Side-chain changes in a nanobody against 2-hydroxychromene-2-carboxylate isomerase

The target was 2-hydroxychromene-2-carboxylate isomerase from Streptomyces longispororuber.

Target sequence: MSAPPAAPPRAAPRCYFSFRSPFSWLAWQEAAARHPELAARMEWVPFFDPDPLTARLVADRGGWSPFPDRPPGDDRVWEVPHLAYLAAARLGRGPDFLQAAFRAAFTRGLDLCDRAVVARVGRELGLDPAPLAHAADVPELRAHGLRALLDACADGVFSVPFFVHDHLRCFGLDRLDTFAALLPAPPPTPLSDRHQPAVSGRLRRSTA

Starting nanobody (VHH), numbered sequentially along the chain: EVQLVESGGGLVQAGGSLRLSCVASGITVSESFLAWYRQPPGNERDWVATIFKEYLLYADSVKGRFTVSRDNAKNTLYLQMNSLEPEDTATYYCWDNFYLIWGQGTLVTVSS

All structures described here were computed, and every effect on binding is a prediction drawn from them, not a measurement.

The first candidate, F33L/N97L/L100Q, lowered the predicted affinity. In the starting binder, Phe33 of CDR1 lay against the target's Pro22, Trp25 and Phe106. In CDR3, Asn97 also touched target Phe106, and Leu100 rested on target Arg76 and Asp111. The candidate could not be placed reliably on the target, so its contacts were unknown and no single change could be blamed. The starting design remained the parent sequence.

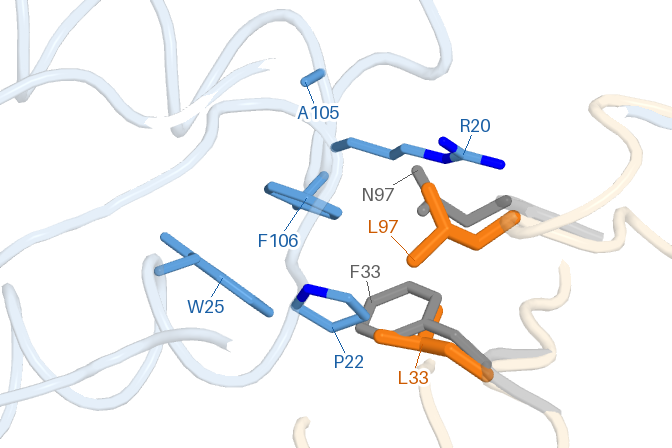
N97L and F33L laid onto the earlier pose near target Pro22, Trp25 and Phe106, with old side chains in gray, new ones in orange and target residues in blue. Only one of the repeated predictions is pictured each time, with dashes for its possible hydrogen bonds; a bond that most other predictions lack is treated as absent in the text.

The F33L/F52L/K53W variant was expected to lose affinity for the target. Besides replacing Phe33, it altered two CDR2 residues: Phe52, which had packed against target Pro22 and Phe23, and Lys53, which had touched Phe23. Removing two rings from this nonpolar patch may have cost more than a tryptophan could restore, but the modeled complex was too uncertain to show this. The candidate was dropped.

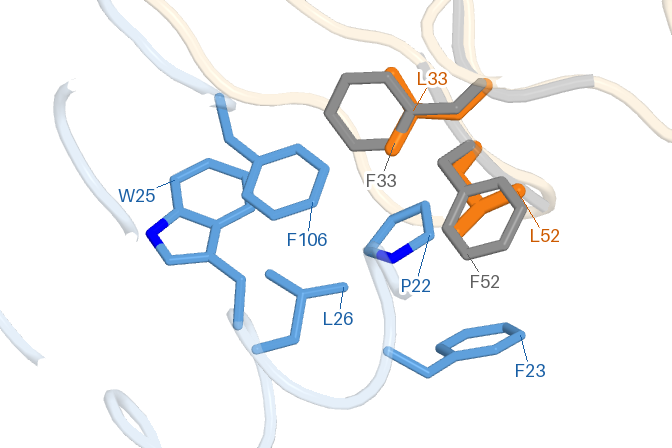
F33L and F52L laid onto the earlier pose beside target Pro22, Phe23, Trp25 and Phe106.

The effect of F33L alone on predicted binding was roughly neutral. Leucine kept the position hydrophobic, although no dependable pose showed whether it still reached target Pro22, Trp25 and Phe106. With that reservation, F33L by itself seemed unlikely to account for the two preceding losses. The parent sequence kept Phe33.

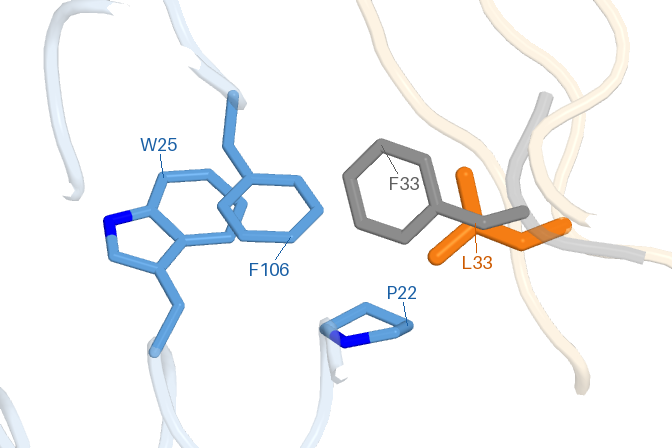
F33L with target Pro22, Trp25 and Phe106.

Introduced into the binder, F52H/Y55N/L100T gave a reduced predicted affinity. Binder Tyr55, in CDR2, had covered target Phe23, Leu26 and Leu173, beside the patch occupied by Phe52. All three changes put smaller, more polar side chains where hydrophobic surface had met the target, which plausibly weakened the packing. The binding mode was again unresolved, and none of the changes was kept.

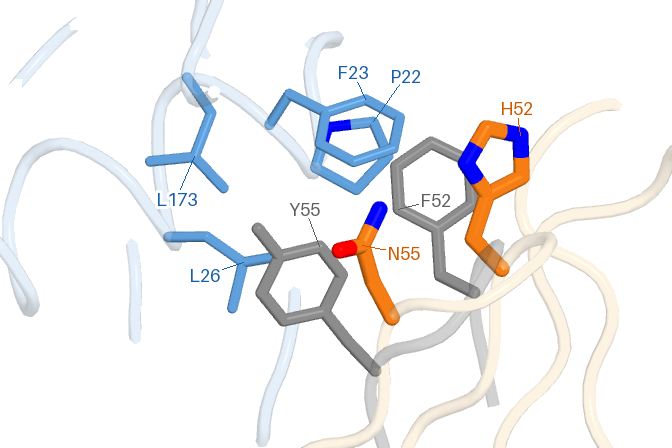
Y55N and F52H with target Pro22, Phe23, Leu26 and Leu173.

The next candidate, E54Q/N97Q/F98S, raised the predicted affinity by a large margin. Position 54 in CDR2 had no stable target contact as either glutamate or glutamine, though the change removed a negative charge. Binder Gln97 touched target Phe106, as the shorter asparagine had. Ser98 gave up the phenylalanine's contact with target Pro22 but preserved the backbone hydrogen bond to Arg76. The binder also shifted on the target, so losing a bulky ring may have let CDR3 settle better. The contacts did not reveal which change mattered, and all three entered the parent sequence.

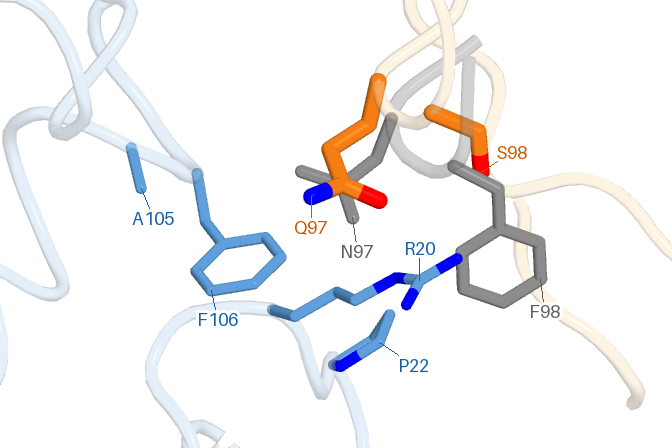
N97Q and F98S with target Arg20, Pro22, Ala105 and Phe106.

The K53Y variant was predicted to gain considerable affinity. Both the old lysine and the new tyrosine lay against target Phe23. A lysine offers such a ring only a flexible aliphatic chain ending in a charge, whereas tyrosine offers a broad, rigid surface, which probably made the same contact more productive. The earlier candidate with tryptophan here had carried two other changes and was no fair test of an aromatic residue. Tyr53 was carried forward.

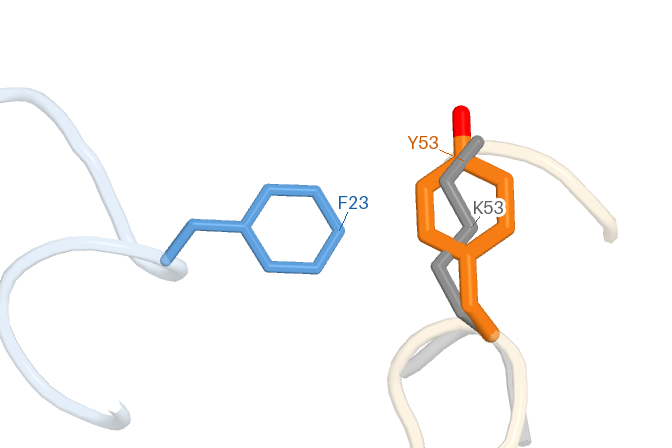
K53Y beside target Phe23.

The modeled effect of Y99F on binding was neutral. Tyr99, in the binder's CDR3, had touched target Pro71 and Pro72, while phenylalanine touched only Pro71. The hydroxyl and the second proline contact therefore appeared to contribute little. The parent sequence was unchanged.

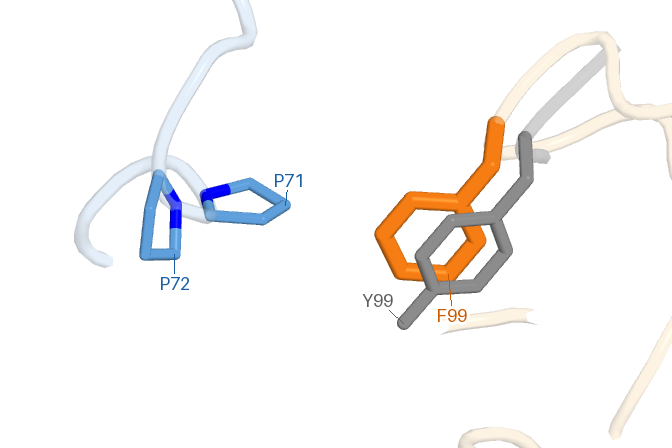
Y99F beside target Pro71 and Pro72.

With Y55S/L57F/L100P, the binder's computed affinity was severely compromised. In the parent sequence, Tyr55 packed against target Leu26 and Leu173, Leu57 of CDR2 against Trp25, and Leu100 against Arg76 and Asp111. Serine removed most of a hydrophobic side chain, phenylalanine added bulk, and proline constrained the CDR3 backbone. No trustworthy pose emerged to distinguish these effects, and the candidate was set aside.

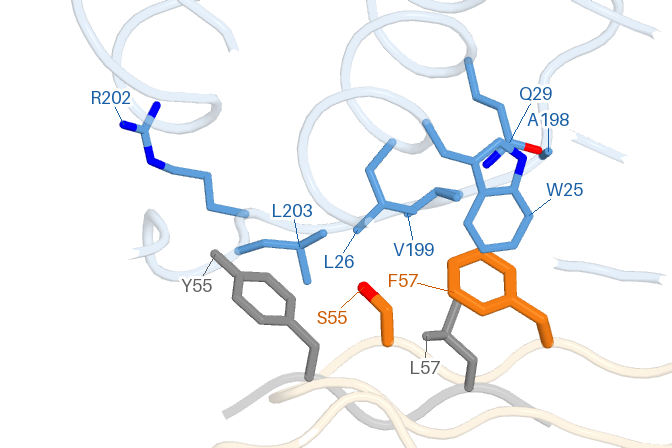
L57F and Y55S with nearby target residues, including Trp25, Leu26 and Leu203.

The single change F33Y improved the predicted affinity. Tyrosine preserved the phenylalanine's packing against target Pro22, Trp25 and Phe106 and added a hydrogen bond to Trp25. Since leucine had been about neutral here, the gain probably came from adding a polar bond while keeping the pocket filled. Binder Leu57 lost its contact with Trp25, but the net result was favorable, and Tyr33 joined the parent sequence.

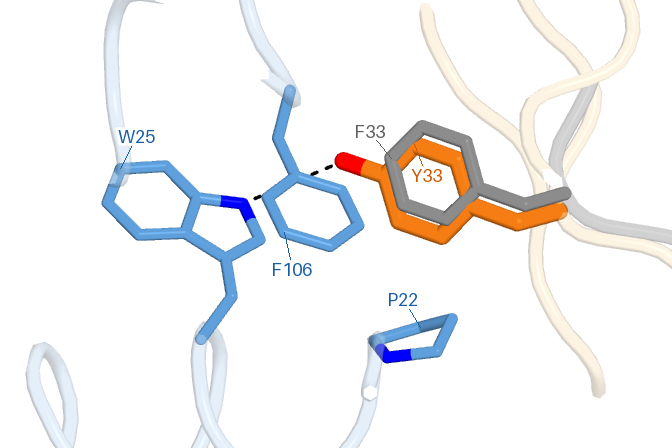
F33Y with target Pro22, Trp25 and Phe106.

The L57F variant was expected to keep about the affinity of the parent sequence. Binder Leu57 now rested on target Leu203, and the larger phenylalanine reached Leu26 as well. Binder Tyr33 also acquired a hydrogen bond to the backbone of target Phe106. These added contacts brought no evident benefit, so leucine was retained.

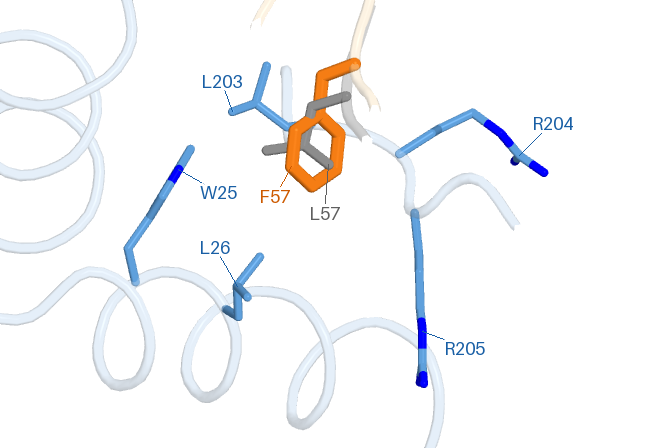
L57F with target Trp25, Leu26, Leu203, Arg204 and Arg205.

The effect of Y33V/Y53F/Q54S on predicted binding was strongly detrimental. Val33 reached only target Pro22, losing the packing against Trp25 and Phe106 along with the hydrogen bond. Phe53 still met target Phe23, while Ser54 lost the glutamine's glancing contact with target Ala208. The binder shifted, bringing its Tyr55 onto target Phe23, its Leu57 onto Trp25 and its Tyr37 into a hydrogen bond with the Phe106 backbone. Meanwhile, binder Gln97 left target Pro22, and binder Trp102 left Gly109. The underfilled pocket at position 33 was a likely cause, although the changes were not tested separately. None was kept.

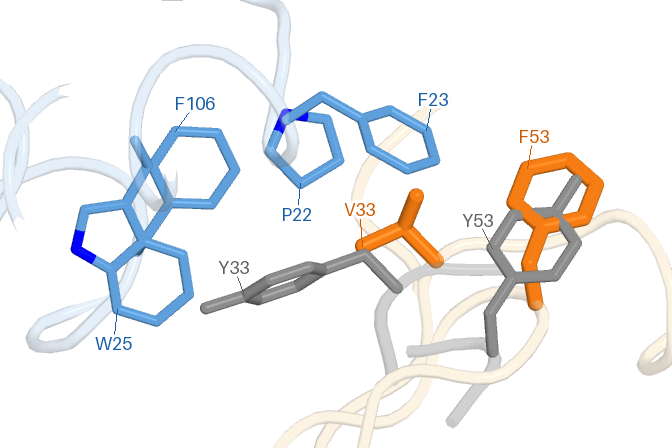
Y33V and Y53F with target Pro22, Phe23, Trp25 and Phe106.

Introduced again, now alongside Tyr33, Y99F left the predicted affinity essentially conserved. The binder's tyrosine had packed against target Pro71, which phenylalanine only grazed. The similar result in two backgrounds suggested that little depended on the hydroxyl or on the closeness of this contact. Tyr99 stayed.

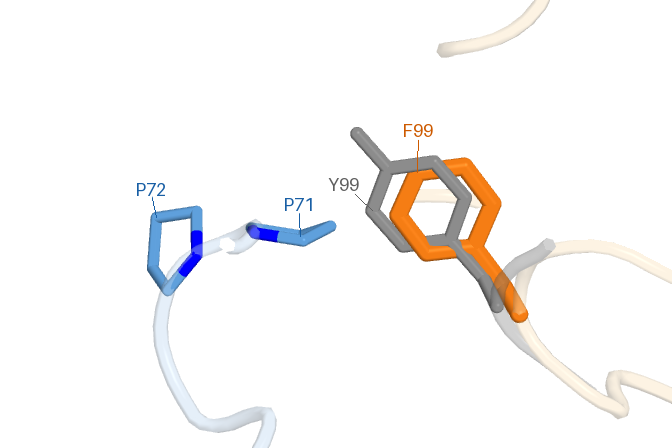
Y99F in the Tyr33 background, beside target Pro71 and Pro72.

On its own, L100P sharply lowered the predicted affinity. Binder Leu100 had lain against target Arg76 and Asp111, whose side chains offer some carbon surface despite their charges. Proline made only faint contact with Arg76 and none with Asp111. Its short reach and restricted backbone probably both suited the loop poorly, and this change could have explained much of the loss with Y55S/L57F/L100P. Leucine was retained.

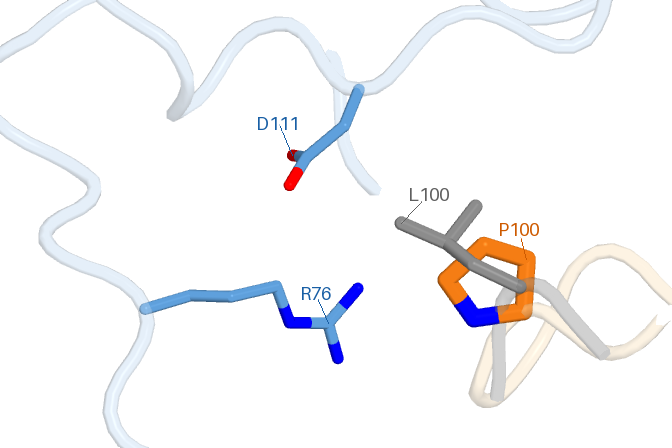
L100P with target Arg76 and Asp111.

The S98V variant was predicted to lose a great deal of affinity. Binder Ser98 had bonded to target Arg76 through its backbone, and the valine candidate yielded no reliable pose. Size alone was an unlikely explanation, because the larger Phe98 had made the same bond in the starting design. Valine's branching next to the backbone may instead have disfavored the required loop shape. The parent sequence kept serine.

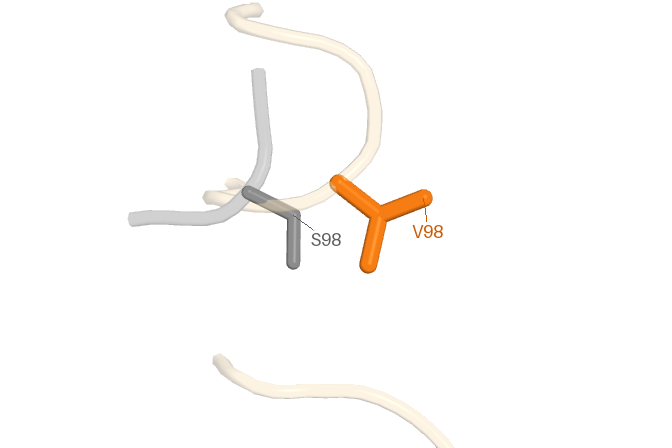
S98V, with no target residue close enough to be drawn.

The computed effect of L100F on binding was unfavorable. Phenylalanine kept the leucine's contact with target Asp111 but left Arg76 for Gly109 and Leu110, and the binder moved. Binder Tyr33 gained a hydrogen bond to the target's Phe106 backbone, and binder Tyr37 packed against Gly109, yet these did not compensate. As with proline, weakened contact with Arg76 accompanied the loss, suggesting that leucine's particular shape suited this site. The change was not adopted.

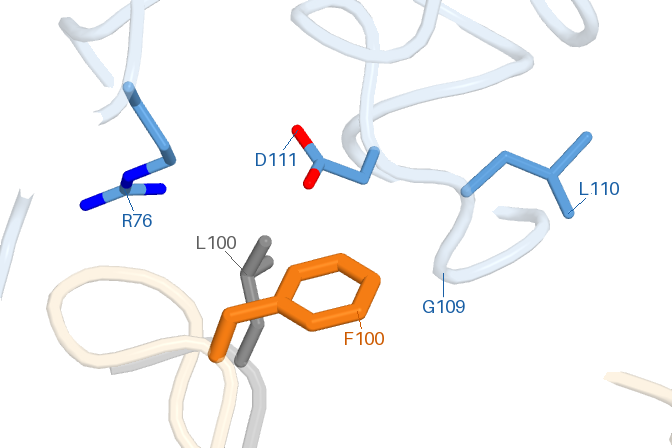
L100F with target Arg76, Gly109, Leu110 and Asp111.

The best design overall carried F33Y/K53Y/E54Q/N97Q/F98S. It had a confidently modeled interface and was predicted to bind far better than the starting nanobody.

Final sequence: EVQLVESGGGLVQAGGSLRLSCVASGITVSESYLAWYRQPPGNERDWVATIFYQYLLYADSVKGRFTVSRDNAKNTLYLQMNSLEPEDTATYYCWDQSYLIWGQGTLVTVSS

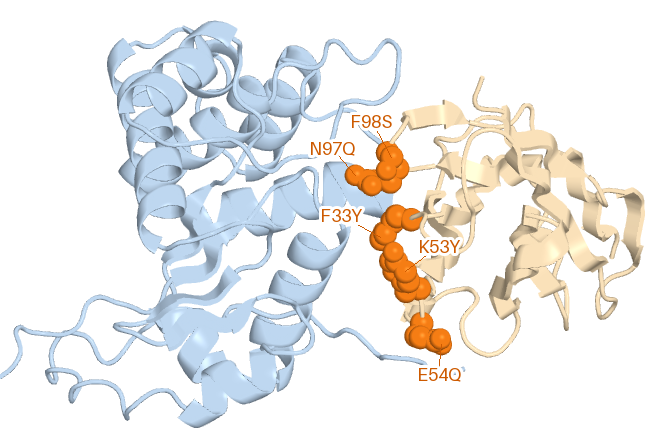
The whole final complex, with the target in pale blue, the binder in pale orange and side chains that differ from the start as orange spheres.

For this target, the predictions favored aromatic coverage of the helical surface around Pro22, Phe23, Trp25, Leu26 and Phe106. Binder position 33 did best with tyrosine, which both packed there and bonded to Trp25, and position 53 strongly preferred tyrosine to lysine against Phe23. Binder Phe52 and Tyr55 extended this coverage to target Leu26 and Leu173, and were replaced only in combined candidates, all of which fared worse. The binder's framework supplied contacts that no candidate tested: Tyr37 packed on target Thr107 and Arg108 and bonded to the backbone of Arg108 and Gly109, Trp47 met Thr107, and Glu44 formed a salt bridge with Arg120. Binder Trp95 and Trp102, also never changed, rested on target Gly109.

In CDR3, the models favored Gln97 and Ser98, introduced together with Gln54 of CDR2. In the final complex, Gln97 packed against target Pro22 and Phe106 and bonded to the Arg20 backbone, while the Ser98 backbone held Arg76. Position 100 did best with leucine spanning target Arg76 and Asp111. Positions 57 and 99 tolerated phenylalanine without gain. The predictions argued against valine at 98 and proline or phenylalanine at 100, and, less certainly, against valine at 33 or small polar residues at 52 and 55.